Engineer: The target is the guanine nucleotide exchange factor MSS4 homolog from Gamasina: MSTEIVRDGKNKFQIQCPHCSSRILCEQTGAYLKQEMQVPKPDCVEETFETLEEFWKVESLMTFENIGMTKPSPSGVRYLTCCDCERGPLGIFDSPNDTAFVAIARVKNEPDSK

The starting antibody Fv, numbered sequentially along each chain, is: VH: EVQLQQSGPELVKPGASVKISCKTSGYTYTNPHMYWVKQSLGKSLEWIGGNYGEYIEPTYKQFFKGKATLTVDKSSSTAYMELRSLTSEDSAVYYCARRGGPNRKFMDFWGQGTSVTVSS VL: DIVMTQSQKFMSTSVGDRVSVTCKSSQNVRHKLAWYQQKPGQSPKALIYSISNRASGVPDHFTGSGSGTDFTLTISNVQSADLAEYFCQQYSPFQSTFGGGTKLEIK

Analyst: All structures here are modeled, so every binding effect is a prediction, not a measurement.

Engineer: Is the heavy Y52F/Y55S/E57R/P102V variant going to bind the target worse?

Analyst: Yes, it is predicted to, so the starting design stays as the template. In CDR-H2, Glu57 forms a salt bridge with target Arg78 and lies against target Lys71. Arginine would plausibly repel both, but the variant has no reliable pose to confirm that.

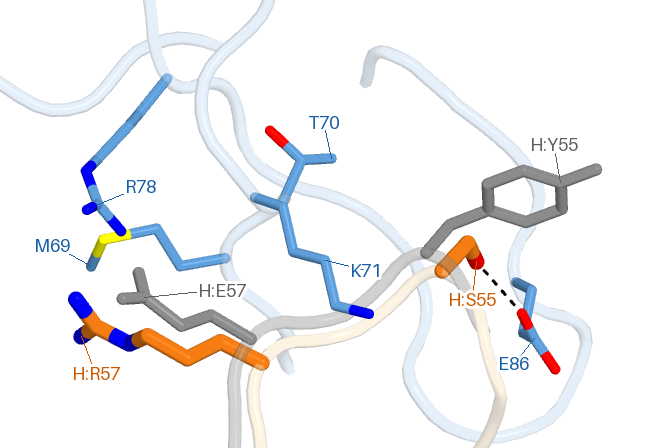
Heavy E57R/Y55S near target Lys71, Arg78 and Glu86, with old side chains gray, new ones orange and target residues blue. In every panel, a dashed line is a polar contact in that particular model; the text counts only contacts that most of the models share.

Engineer: Would heavy Y52H/R99E with light R30Y/F94D be a stronger or weaker candidate?

Analyst: Weaker, the prediction suggests. Heavy Arg99 in CDR-H3 pairs with target Asp84, whereas glutamate puts like charges together. Light Phe94 in CDR-L3 covers the target's hydrophobic Leu61, Ile67 and Met69; aspartate reaches only Leu61. Either could hurt.

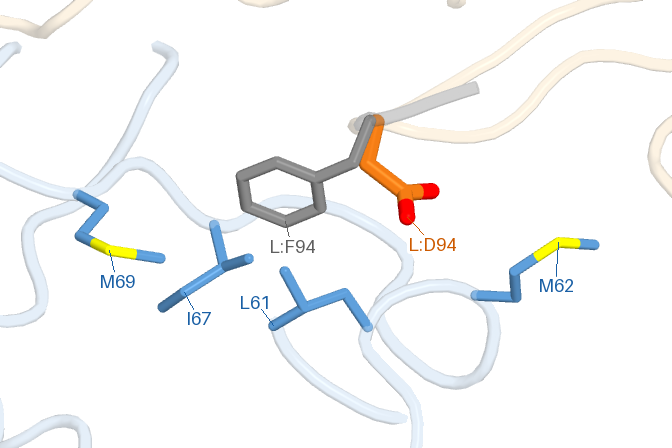
Light F94D beside target Leu61, Ile67 and Met69.

Engineer: Does heavy E54P/Y55K/P102K improve complementarity?

Analyst: Yes, predicted binding improves, and this becomes the template. Lys102 in CDR-H3 rests against target Ser22, where proline only grazed target Asp84. Position 54 loses its backbone hydrogen bond to target Glu86, but removing an acid and adding lysine near that glutamate may suit the local charge.

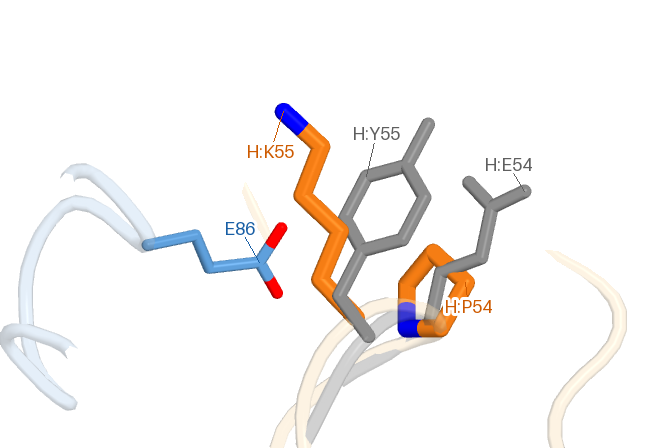
Heavy Y55K/E54P near target Glu86.

Engineer: Does heavy Y52H/P54Y/E57D/R99I retain less affinity than the template?

Analyst: Yes, less is predicted. Asp57 bridges to both target Lys71 and Arg78, and His52 still meets target Cys83. Ile99, however, gives up the salt bridge to target Asp84, a plausible cost.

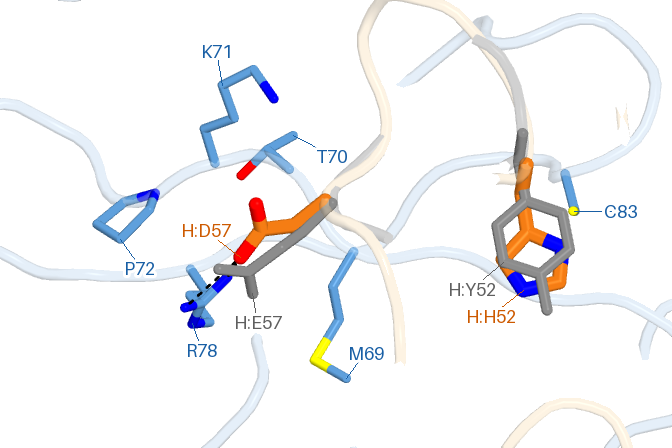
Heavy E57D/Y52H near target Lys71, Arg78 and Cys83.

Engineer: Will heavy Y52F/G53T/K55M with light P93D bind worse?

Analyst: Yes, far worse in the prediction, and its placement is uncertain. Light Pro93 sits against target Phe64 and Glu65, unpromising neighbors for aspartate. Threonine might also strain CDR-H2 where glycine fits.

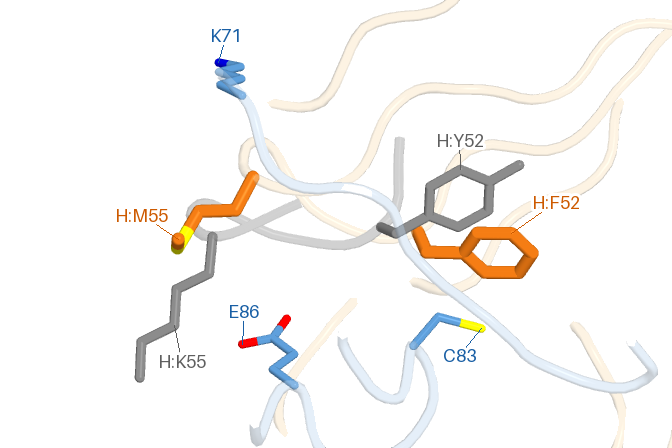
Heavy K55M/Y52F near target Lys71, Cys83 and Glu86.

Engineer: Is heavy P54Y/K55R/E57Q/R99N a stronger or weaker candidate?

Analyst: Weaker, as modeled. The backbones at 54 and 55 gain hydrogen bonds to target Glu86, but Gln57 reduces the salt bridge with target Arg78 to a hydrogen bond, and Asn99 loses target Asp84. Both charge pairs probably matter.

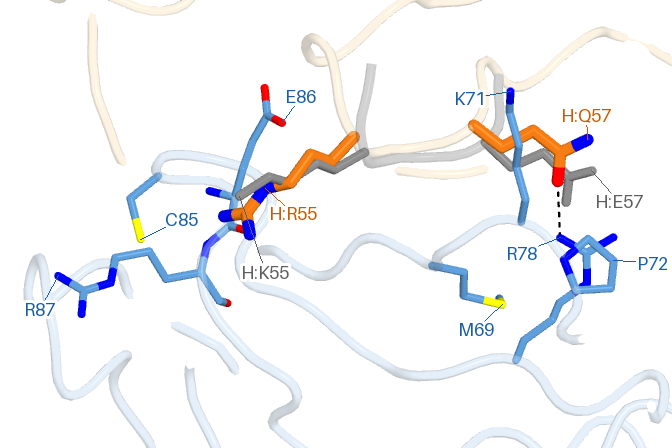
Heavy E57Q/K55R near target Met69, Arg78 and Glu86.

Engineer: Does heavy I56F/K102S with light H31K fit the target better?

Analyst: No, predicted binding worsens greatly, leaving no dependable pose. Heavy Ile56 nestles against target Gly68 and Cys83, where a ring may be too bulky. The hydrogen bond from light His31 in CDR-L1 to target Glu65 is also at risk.

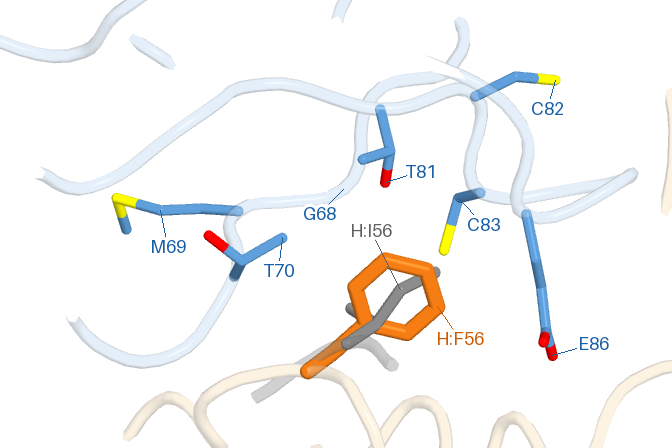
Heavy I56F beside target Gly68 and Cys83.

Engineer: Does heavy T30S/K105M with light K32R/Q95G retain less affinity?

Analyst: No, it is predicted to hold more, and becomes the template. In CDR-H3, Met105 trades a salt bridge to target Asp84 for packing against target Asn66 and Cys83, while heavy Arg99 and Lys102 settle against Asp84. That acid may already have enough partners. Light Arg32 keeps the bridge to target Glu65.

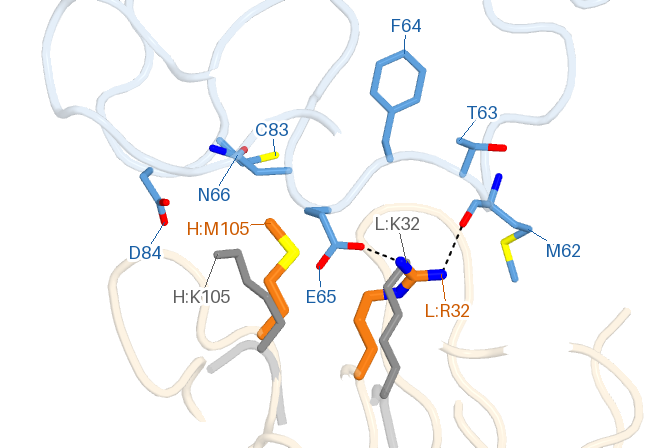
Light K32R and heavy K105M near target Glu65, Asn66, Cys83 and Asp84.

Engineer: Is heavy N103S with light S92L/F94L going to bind worse?

Analyst: Yes, much worse, the model indicates. Heavy Asn103 in CDR-H3 hydrogen-bonds to target Ser22, Arg23 and Asp84; serine keeps only the Arg23 link. Light Leu94 loses target Ile67 and Met69. New packing between light Leu92 and target Met62 apparently cannot compensate.

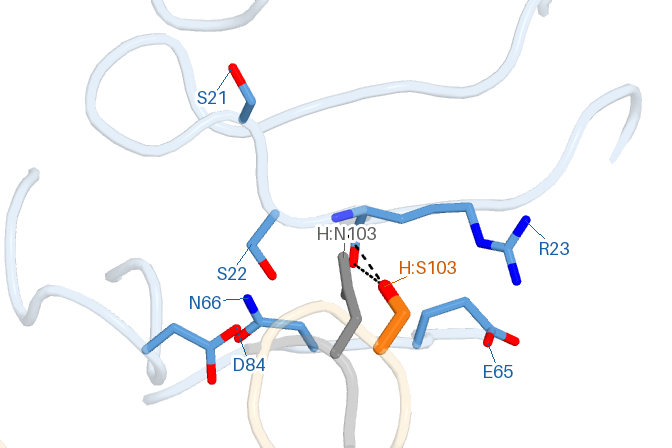
Heavy N103S near target Ser22, Arg23 and Asp84.

Engineer: Would heavy I56L/E57Y/K102N with light R30K be stronger or weaker?

Analyst: Far weaker by prediction, with no trustworthy pose. Tyr57 cannot form a salt bridge with target Arg78, and Asn102 may be too short to copy lysine's contacts with target Cys20, Ser22 and Asp84.

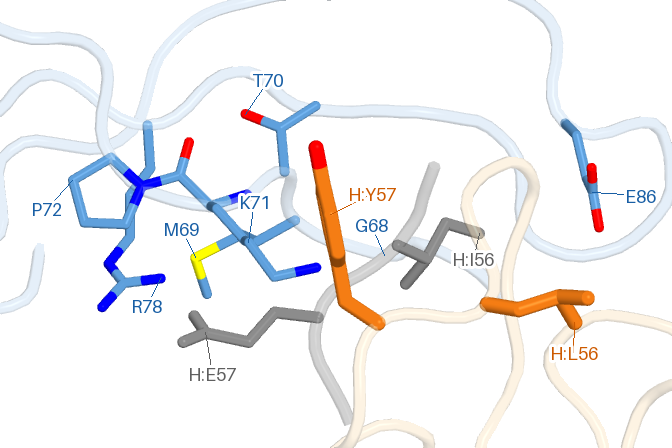
Heavy I56L/E57Y overlaid on the template's pose, near target Gly68, Lys71 and Arg78.

Engineer: Does heavy R104E with light V29I/R30L/R32M improve complementarity?

Analyst: Yes, computed binding improves, making this the template. In CDR-L1, Met32 still lies against target Glu65 but loses the salt bridge and a hydrogen bond to target Met62. Heavy Pro54 and Lys55 now engage target Glu86, while heavy Glu104 and light Ile29 make no lasting contact. The contacts don't clearly explain the gain.

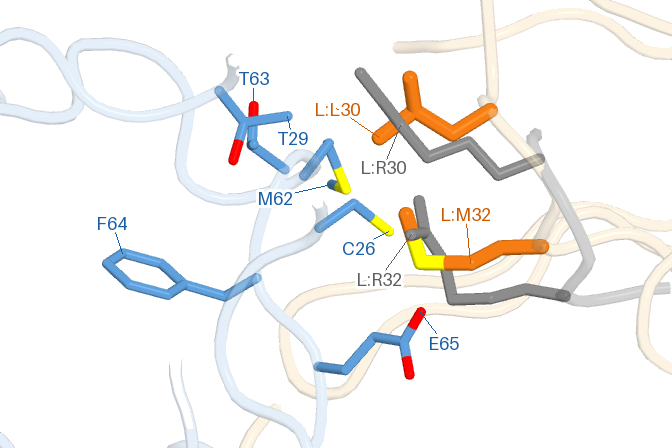
Light R32M/R30L near target Cys26, Thr63 and Glu65.

Engineer: Does heavy Y29H/K102R with light S92A/P93Q retain less affinity?

Analyst: Yes, far less is expected. Heavy Arg102 preserves lysine's contacts, but His29 in CDR-H1 loses tyrosine's hydrogen bond to target Asp84. Light Gln93 touches target Thr63 instead of Phe64, Glu65 and Ile67, so proline's compact ring may be important.

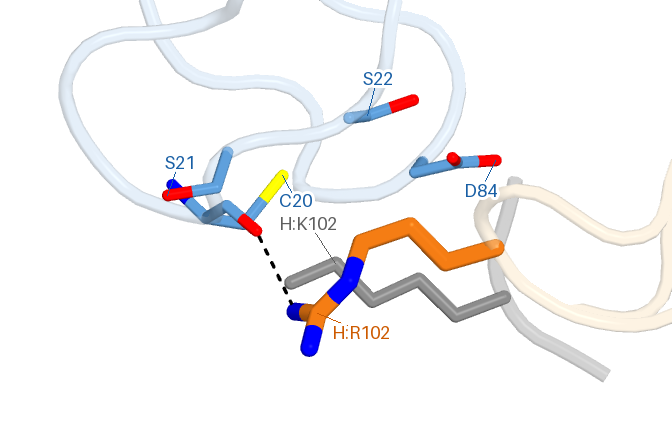
Heavy K102R beside target Cys20, Ser22 and Asp84.

Engineer: Will heavy N103L with light F94Y/G95A bind worse?

Analyst: Yes, the predicted drop is large. Heavy Leu103 touches target Ser22 but loses the hydrogen bonds to target Arg23, Asn66 and Asp84. Light Tyr94 gains one to the backbone of target Ile67, yet loses target Phe64, Gly68 and Met69. Its hydroxyl may suit this nonpolar patch poorly.

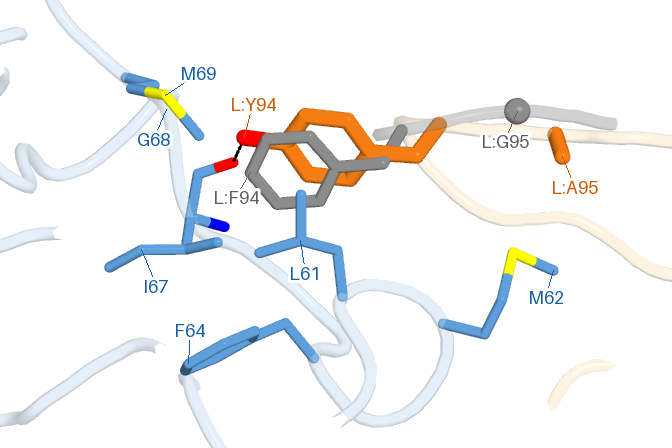
Light F94Y/G95A near target Leu61, Met62, Ile67 and Met69.

Engineer: Is heavy N31G/P54E/K55G with light M32K stronger or weaker?

Analyst: Much weaker, according to the model. Light Lys32 restores the salt bridge to target Glu65, but light Pro93 loses contact with target Phe64 and Glu65. Heavy Gly31 drops a hydrogen bond to target Cys83. Positions 54 and 55 largely release target Glu86, perhaps because its neighboring charge turns negative.

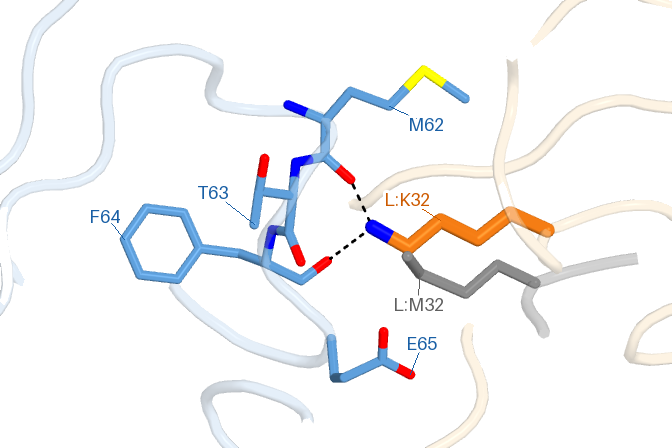
Light M32K near target Met62, Phe64 and Glu65.

Engineer: Does heavy S30D/N31G/P32F/D108G improve complementarity?

Analyst: No, predicted binding is about unchanged, so the template stays. Of these positions, only Asn31 in CDR-H1 makes steady contact, a hydrogen bond to the backbone of target Cys83. It appears dispensable, suggesting that N31G alone doesn't explain the previous drop.

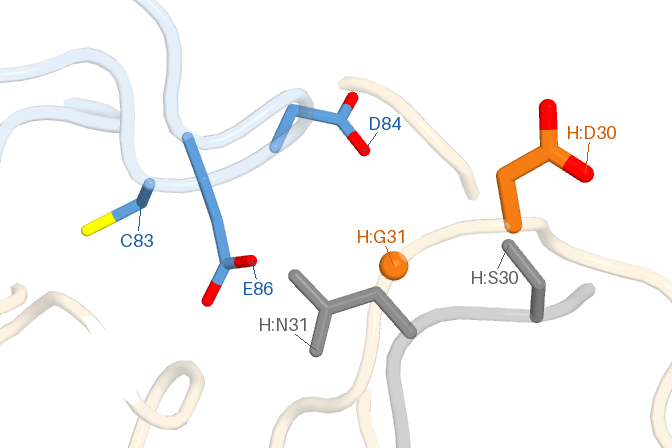
Heavy N31G/S30D near target Cys83 and Asp84.

Engineer: Does heavy Y29F/R99E with light P93L/F94I retain less affinity?

Analyst: Yes, far less in the prediction, and no convincing pose emerges. Heavy Phe29 lacks the hydroxyl that bonds to target Asp84, and Glu99 would repel that acid. The light mutations also replace both rings covering the target's hydrophobic patch.

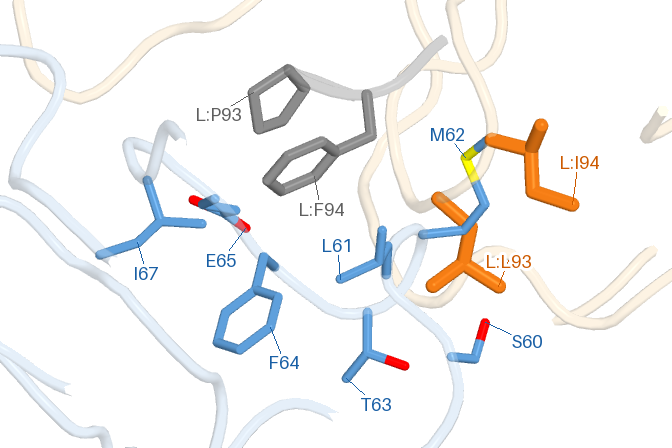
Light F94I/P93L overlaid on the template's pose, near target Leu61, Phe64 and Ile67.

Engineer: Is heavy E57W/N103L with light H31K/F94Y going to bind worse?

Analyst: Yes, it is predicted to be far worse, with its position unresolved. Trp57 cannot pair charges with target Arg78, and Leu103 lacks a polar side chain. Light His31's hydrogen bonds to target Arg23 and Glu65 and light Phe94's packing are also at stake, so the cause can't be isolated.

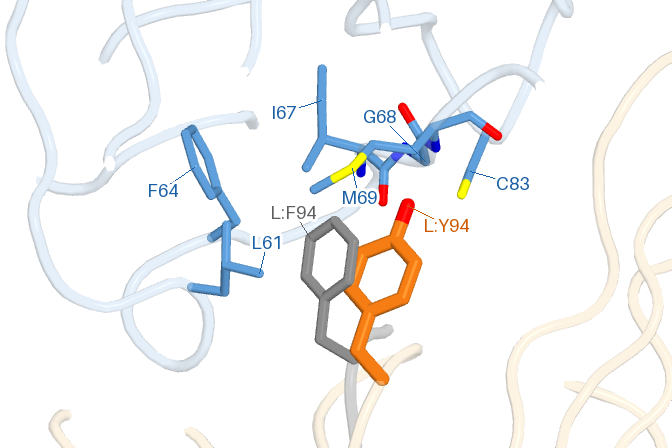
Light F94Y overlaid on the template's pose, near target Leu61, Phe64, Ile67 and Met69.

Engineer: Which design comes out best overall?

Analyst: The one carrying heavy T30S/E54P/Y55K/P102K/R104E/K105M and light V29I/R30L/K32M/Q95G. It is predicted to bind far better than the start, with a confidently modeled interface: VH: EVQLQQSGPELVKPGASVKISCKTSGYTYSNPHMYWVKQSLGKSLEWIGGNYGPKIEPTYKQFFKGKATLTVDKSSSTAYMELRSLTSEDSAVYYCARRGGKNEMFMDFWGQGTSVTVSS VL: DIVMTQSQKFMSTSVGDRVSVTCKSSQNILHMLAWYQQKPGQSPKALIYSISNRASGVPDHFTGSGSGTDFTLTISNVQSADLAEYFCQQYSPFGSTFGGGTKLEIK

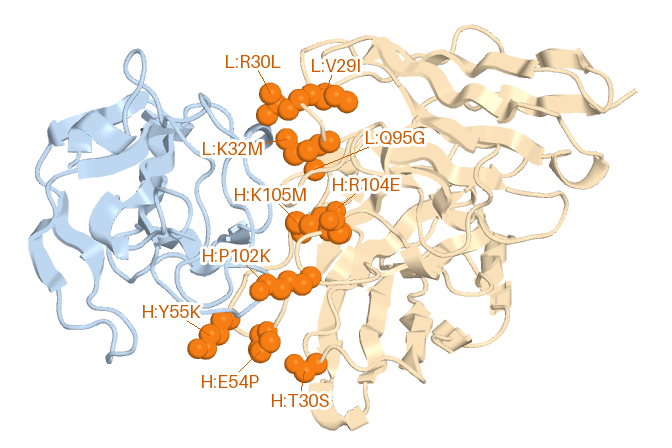
The final complex, with the target pale blue, the binder pale orange and side chains that differ from the start as orange spheres.

Engineer: What does this target want from a binder?

Analyst: Mutations come in groups, so individual roles are inferred. The predictions favor light Pro93 and Phe94 on the target's hydrophobic patch of Leu61, Phe64, Ile67 and Met69. They favor an acid at heavy 57 for target Arg78, and heavy Arg99 and Tyr29 for target Asp84. Heavy Asn103 and light His31 supply hydrogen bonds around target Arg23, Glu65 and Asn66.

Heavy Tyr52 and Ile56 pack against target Cys83, heavy Pro54 and Lys55 suit target Glu86, and heavy Lys102 reaches target Cys20 and Ser22. Methionine can replace a salt-bridging residue at heavy 105 and light 32.

The predictions argue against acids facing target Asp84 or Glu86, basic or bulky residues at heavy 57, replacing heavy Asn103, and smaller or more polar side chains at light 94.